Biochemist: The target is a peptidase propeptide and YPEB domain-containing protein from Alphaproteobacteria: MTKDAPGIERAGPDFSVDAGLLADSFGITQAQVQQEMRAGGITSRCEAGVDEDAGRWRLTFHRGERAVRFIVDDAGQVLTRVSFPIRTA

The starting design is an antibody Fv: VH: QVQLVQSGAEVKKPGSSVKVSCKASGYTFSYHDINWVRQAPGQGLEYLGIIEPFFGDTNYNEKFKGRVTITADKSTSTAYMELSSLRSEDTAVYYCARDNPEEDDDRDGIDVWGQGTMVTVSS VL: DVVMTQSPLSLPVTLGQPASISCRSSQSLDDDDGNTYLYWFQQRPGQSPRRLIYQASNRASGVPDRFSGSGSGTDFTLKISRVEAEDVGVYYCMQEDIFPATFGQGTKLEIK

How does it sit?

Structural biologist: The structures and binding outcomes here are all computed, and none has been measured. Numbering is sequential along each chain; I mark antibody residues VH or VL, and unmarked ones are the target's.

VH Tyr31, Phe54 and Phe55 lie against the target's strands, while VH Asp33, Glu52 and Asp57 form salt bridges with Arg58 or Arg69. Framework residues VH Lys74 and Ser75 reach the loop spanning Val50 to Asp53. VL gathers mostly around Arg66.

Biochemist: What is your verdict on VH Y31E with VH D105Y: help, hindrance or neither?

Structural biologist: VH Tyr31 hydrogen-bonds to Arg56 and rests against it, Ile71, Leu79 and Thr80; VH Asp105 has no stable contact. The pair is a predicted hindrance. The mutant cannot be placed reliably, but glutamate probably suits that partly hydrophobic patch poorly.

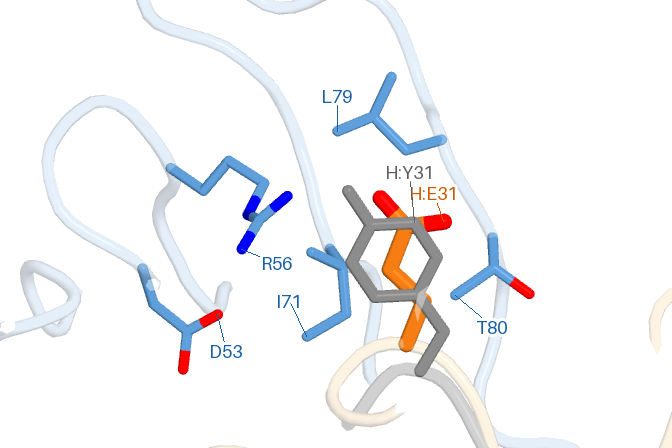
VH Y31E near Arg56, Ile71 and Leu79, with the old side chain gray, the new one orange and target residues blue. Each close-up shows one of several predicted models, with close polar atoms joined by dashes; a bond that most other predictions lack is treated as absent in the text.

Biochemist: How would you classify binding with VH E52D and VL D32Y: increased, decreased or unchanged?

Structural biologist: VH Glu52 forms salt bridges with Arg58 and Arg69, while VL Asp32 touches nothing consistently. Predicted binding is decreased, with no dependable pose. Aspartate may be too short to reach both arginines, though either change could be responsible.

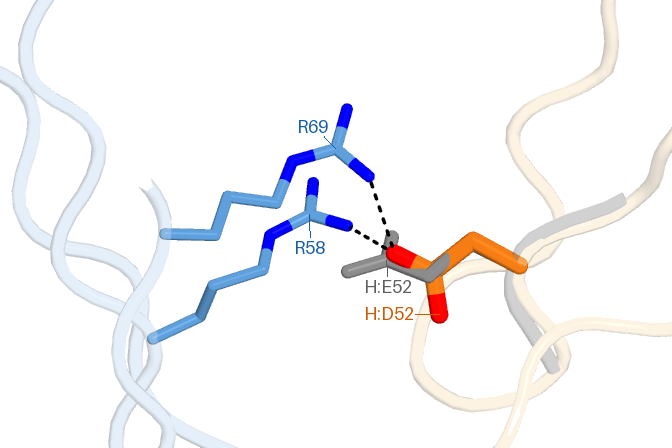
VH E52D beside target Arg58 and Arg69.

Biochemist: Would VH Y31H with VH P101K make a stronger or weaker candidate?

Structural biologist: VH Tyr31 covers the Ile71 and Leu79 patch, and VH Pro101 grazes Arg81. Weaker, the prediction suggests. The geometry is uncertain, but histidine might cover less surface, and lysine might repel Arg81.

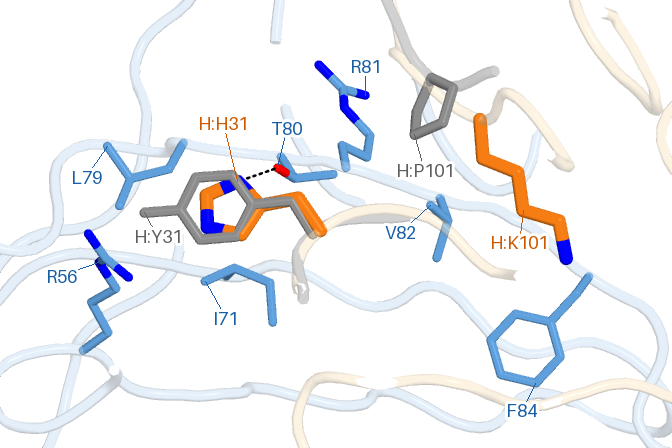
VH Y31H and P101K with target Arg56, Ile71, Leu79 and Arg81.

Biochemist: Does VL D97Y sacrifice binding strength?

Structural biologist: VL Asp97 holds Arg66 by a salt bridge and a backbone hydrogen bond. No, predicted strength is about preserved, and the start remains the best design so far. The pose shifts, with tyrosine hydrogen-bonding to Glu65 and joining VL Ile98 against Arg87. Those gains may offset lost contacts with Arg66 and Gly27, and the lost VH Tyr31 hydrogen bond.

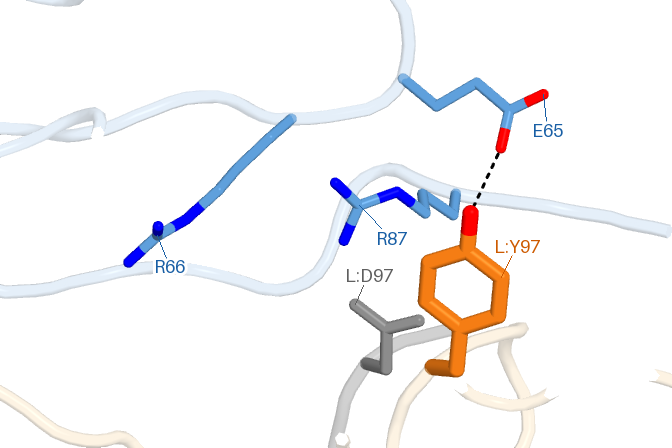
VL D97Y among target Glu65, Arg66 and Arg87.

Biochemist: Does VL Y37A give better affinity than the best design so far?

Structural biologist: VL Tyr37 leans on Arg66. No, predicted affinity is poorer. No reliable pose emerges; alanine is presumably too small to support the arginine as a ring can.

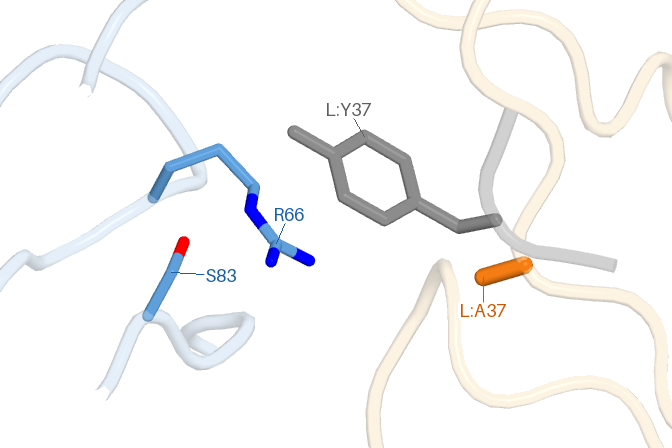
VL Y37A near target Arg66 and Ser83.

Biochemist: Does VH D57Q weaken or strengthen the association?

Structural biologist: VH Asp57 makes a salt bridge with Arg58. The change weakens the modelled association and leaves the placement uncertain. Glutamine can hydrogen-bond but is neutral, so the charge probably matters.

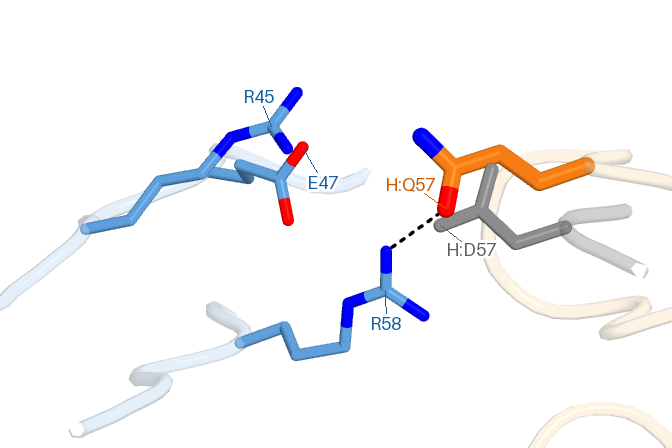
VH D57Q with target Arg45, Glu47 and Arg58.

Biochemist: Is VH E52L with VH D104L a help, a hindrance or neither?

Structural biologist: VH Glu52 pairs with Arg58 and Arg69, whereas VH Asp104 only brushes Arg81. A hindrance, as computed, with no trustworthy pose. Leucine cannot balance those arginines, a plausible cause, although the changes are not separated.

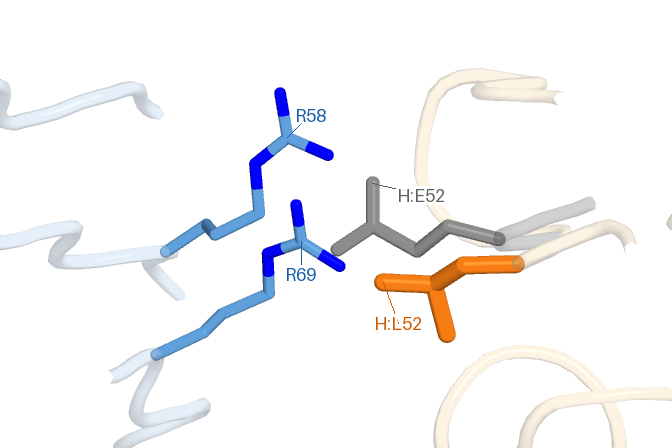
VH E52L beside target Arg58 and Arg69.

Biochemist: With VL I98Y, is binding increased, decreased or unchanged?

Structural biologist: VL Ile98 scarcely reaches Glu65 and Pro85. Predicted binding is increased, making this the best design so far. Tyrosine hydrogen-bonds to Arg87 and lies along Arg87, Thr88 and Ala89, so its longer reach probably helps. VL Asp31 and Asp33 also gain salt bridges to Arg66, the latter leaving Gly27.

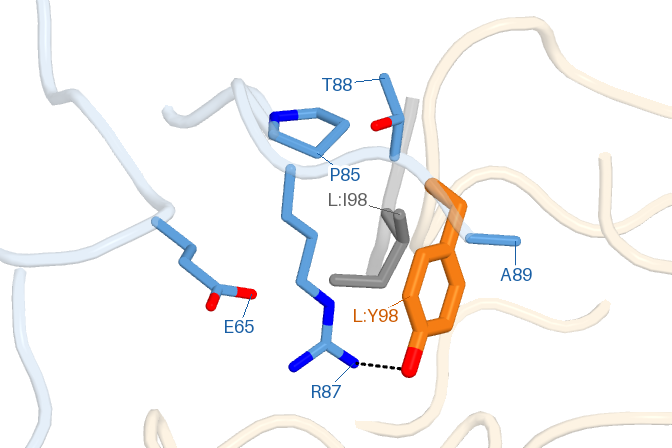
VL I98Y with target Glu65, Pro85, Arg87, Thr88 and Ala89.

Biochemist: Would adding VH P101N and VH E103I give a stronger or weaker candidate?

Structural biologist: Neither old residue has a steady contact in this design. Stronger, by prediction, and both carry forward. VH Asn101 touches Thr80 and Val82 and bonds backbone to backbone with Arg81, while VH Ile103 meets Val78 and Arg81. Replacing proline frees a backbone NH, and isoleucine offers nonpolar surface; either could help. Elsewhere, VL Glu96 gains a backbone hydrogen bond to Arg66, and VL Tyr98 loses its bond to Arg87.

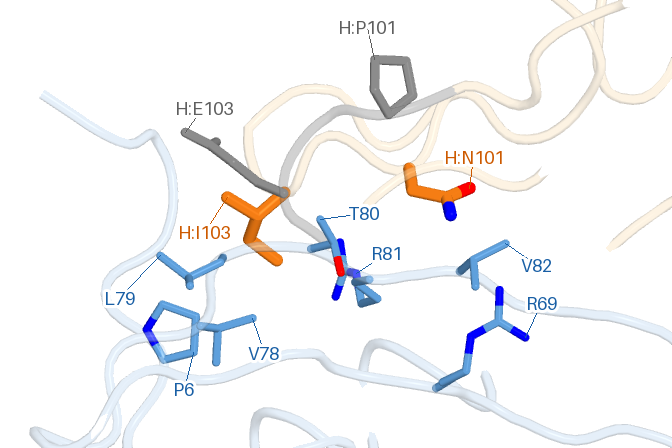
VH P101N and E103I near target Val78, Thr80, Arg81 and Val82, with the old binder laid onto the new pose.

Biochemist: Does VH F55L with VL F99S sacrifice strength?

Structural biologist: VH Phe55 contacts Glu47, Ala48, Gly49 and Arg58; VL Phe99 shares a backbone hydrogen bond with Arg87. No, predicted strength improves, and both are kept. Leucine retains Glu47 and Arg58, serine retains the backbone bond, and VL Glu96 loses its bond to Arg66. Neither ring seems necessary, but the contacts do not explain the gain.

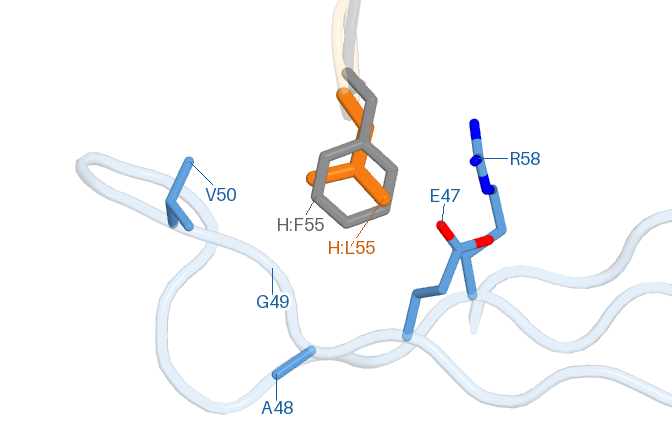
VH F55L against target Glu47, Ala48, Gly49 and Arg58.

Biochemist: Do VL E96R and VL S99E together give better affinity?

Structural biologist: VL Glu96 skims Arg66 and Pro85, and VL Ser99 has that backbone bond to Arg87. Yes, computed affinity is better, so this becomes the best design so far. VL Arg96 stays peripheral, VL Glu99 keeps the bond and adds contact with Pro85, and VL Asp33 settles against Arg66. The extra packing may help, but neither change can be credited alone.

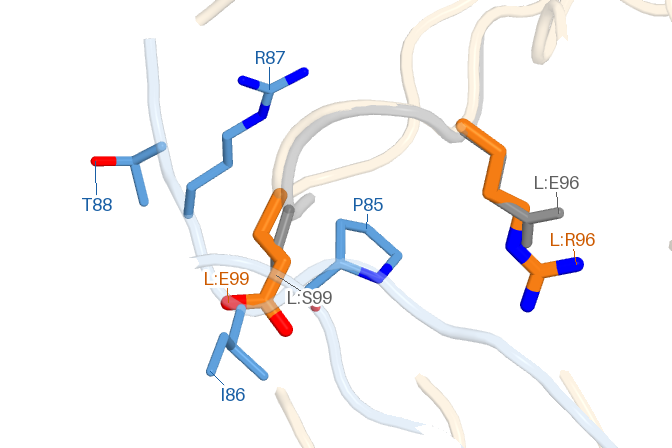
VL S99E and E96R near target Pro85, Ile86, Arg87 and Thr88.

Biochemist: Does VL D33N strengthen or weaken the association?

Structural biologist: VL Asp33 touches Phe26 and forms a salt bridge with Arg66. The change weakens the predicted association. Asparagine contacts Phe26 and Gly27 but lacks the bridge, and VL Asp31 loses its Arg66 packing and Arg87 salt bridge. A new hydrogen bond from VL Tyr37 to Ser83 apparently cannot make up for the disrupted charge network.

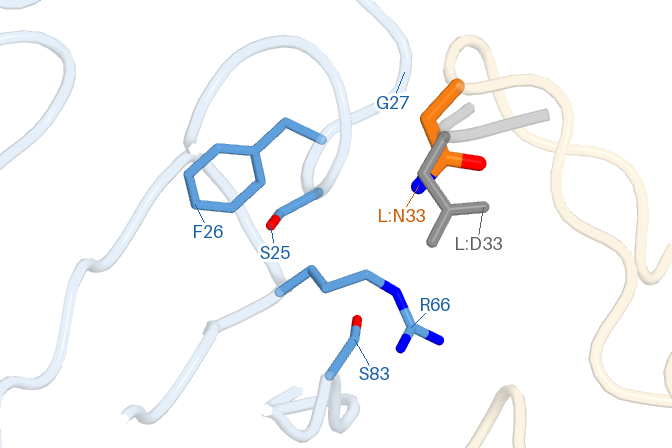
VL D33N with target Phe26, Gly27, Arg66 and Ser83.

Biochemist: What is your verdict on VH F54R?

Structural biologist: VH Phe54 nestles among Gly49, Asp53, Arg56, Trp57, Arg58 and Ile71. A large hindrance, in the prediction. There is no convincing pose, but I suspect the change both removes aromatic packing and crowds positive charge against Arg56 and Arg58.

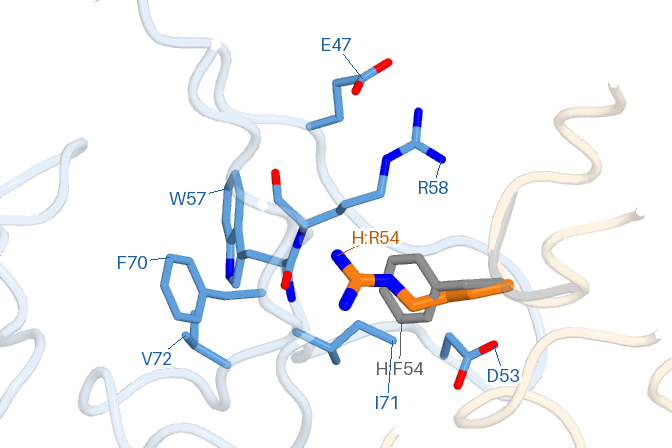
VH F54R laid onto the earlier design's pose, near target Asp53, Trp57, Arg58 and Ile71.

Biochemist: How would you classify binding with VL Y98E?

Structural biologist: VL Tyr98 lies along Arg87, Thr88 and Ala89. Predicted binding is greatly decreased. Glutamate merely grazes Pro85; VL Asp31 lets go of Arg66 and VH Ile103 of Leu79, though VL Asp33 gains Gly27. Even beside an arginine, a broad ring seems more useful here than negative charge.

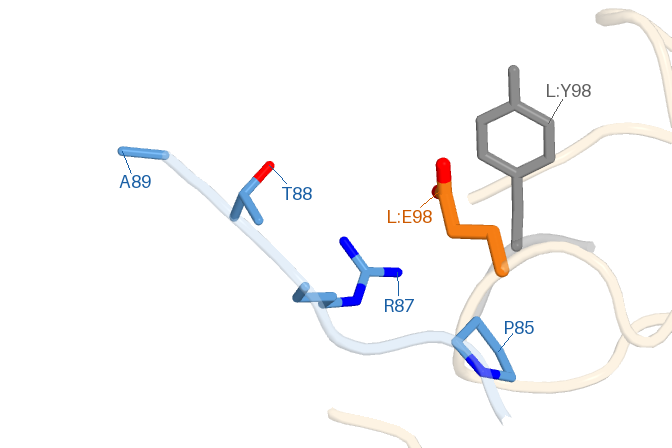
VL Y98E beside target Pro85, Arg87, Thr88 and Ala89.

Biochemist: Would the mutant with VH E52R and VL R96Y be stronger or weaker?

Structural biologist: VH Glu52 bridges Arg58 and Arg69, while VL Arg96 hardly meets Arg66 and Pro85. Far weaker, as modelled. VH Arg52 touches Phe84 but sits close to Arg69, and VL Tyr96 rests on Pro85. VH Asp33 loses its Arg69 salt bridge, and VL Tyr37 its hydrogen bond to Arg66. Repulsion from Arg69 is the likeliest cause.

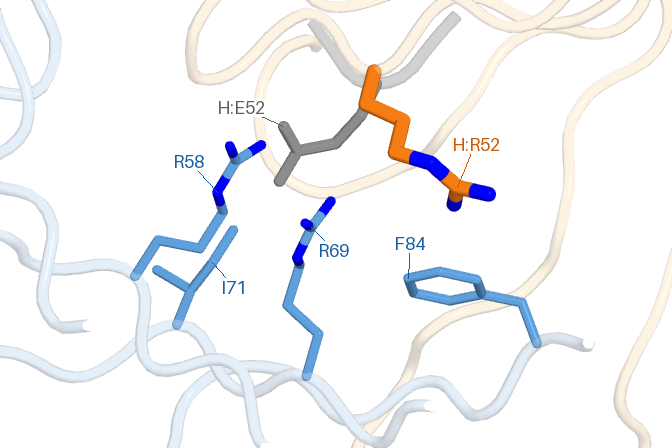
VH E52R among target Arg58, Arg69, Ile71 and Phe84.

Biochemist: Does VL D31E cost any binding strength?

Structural biologist: VL Asp31 forms salt bridges with Arg66 and Arg87. No, predicted strength is about the same, and aspartate stays. Glutamate still touches Arg66 but bridges only Arg87, and VL Asp33 loses its packing against Arg66. This position seems to tolerate either acid.

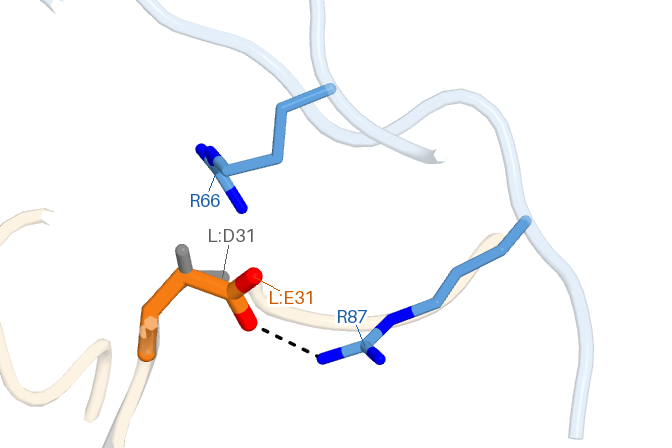
VL D31E with target Arg66 and Arg87.

Biochemist: Does VH S30R with VL Y37G improve affinity?

Structural biologist: VH Ser30 hydrogen-bonds to Asp53; VL Tyr37 supports Arg66 and hydrogen-bonds to it. No, expected affinity is far poorer. Arginine gains a salt bridge to Asp53 but approaches Arg56, and glycine makes no lasting contact. The framework hydrogen bonds to target Val50 and Glu52 disappear, as does the VH Ile103 contact with Leu79. Losing the ring probably hurts, as with alanine, and repulsion may add to it.

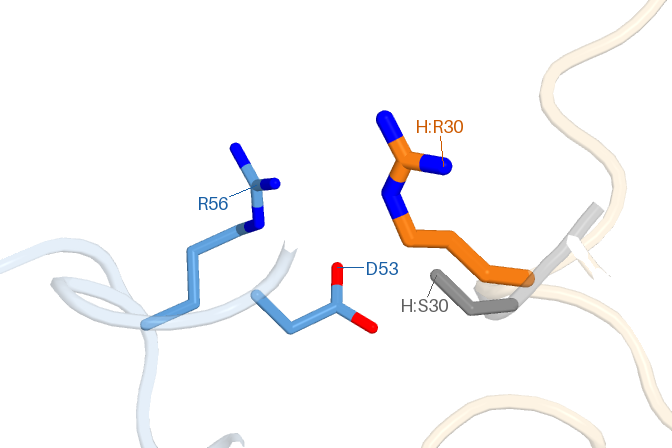
VH S30R near target Asp53 and Arg56.

Biochemist: Does VH F54S with VH I103E weaken or strengthen the association?

Structural biologist: VH Phe54 fills the site by Trp57 and Ile71, and VH Ile103 runs along Val78 to Arg81. The pair greatly weakens the predicted association. Without a reliable pose, I can only infer that polar replacements give up nonpolar packing at one or both sites.

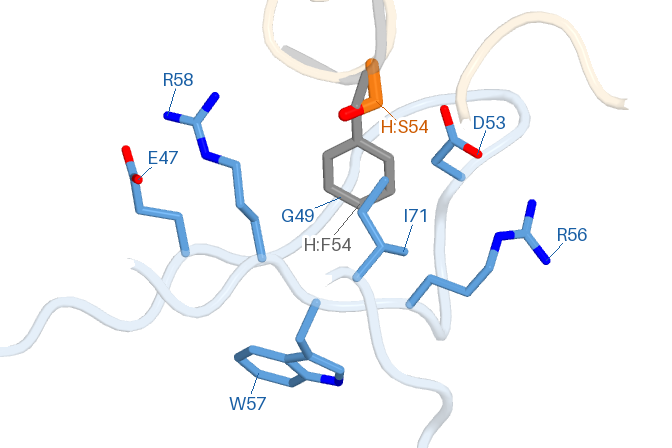
VH F54S laid onto the earlier design's pose, near target Gly49, Arg56, Trp57, Arg58 and Ile71.

Biochemist: Which design is best overall?

Structural biologist: The one carrying VH F55L, P101N and E103I with VL E96R, I98Y and F99E: VH: QVQLVQSGAEVKKPGSSVKVSCKASGYTFSYHDINWVRQAPGQGLEYLGIIEPFLGDTNYNEKFKGRVTITADKSTSTAYMELSSLRSEDTAVYYCARDNNEIDDDRDGIDVWGQGTMVTVSS VL: DVVMTQSPLSLPVTLGQPASISCRSSQSLDDDDGNTYLYWFQQRPGQSPRRLIYQASNRASGVPDRFSGSGSGTDFTLKISRVEAEDVGVYYCMQRDYEPATFGQGTKLEIK

It is predicted to bind far better than the start, with a confidently modelled interface.

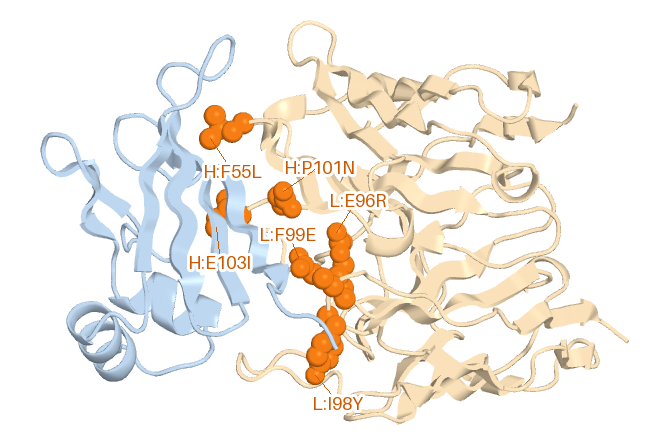
The final complex, with the target pale blue, the binder pale orange and side chains that differ from the start as orange spheres.

Biochemist: So what does this target want from a binder?

Structural biologist: The predictions favor acids facing its arginines, with aromatic packing alongside. In VH, that means Glu52 and Asp57 at the Arg58 and Arg69 site, with Phe54 and probably Tyr31 around Ile71. In VL, it means Asp33 and Tyr37 at Arg66, either acid at 31, and Tyr98 along the Arg87 loop. VH Asn101 and Ile103 are favored as a pair along Val78 to Val82. VL 97 accepts tyrosine, and VL 99 keeps its backbone bond with varied side chains.

The predictions argue against neutralizing the bridging acids, putting arginine at VH 52 or 54, or trading the rings at VH 54, VL 37 and VL 98 for small or charged side chains.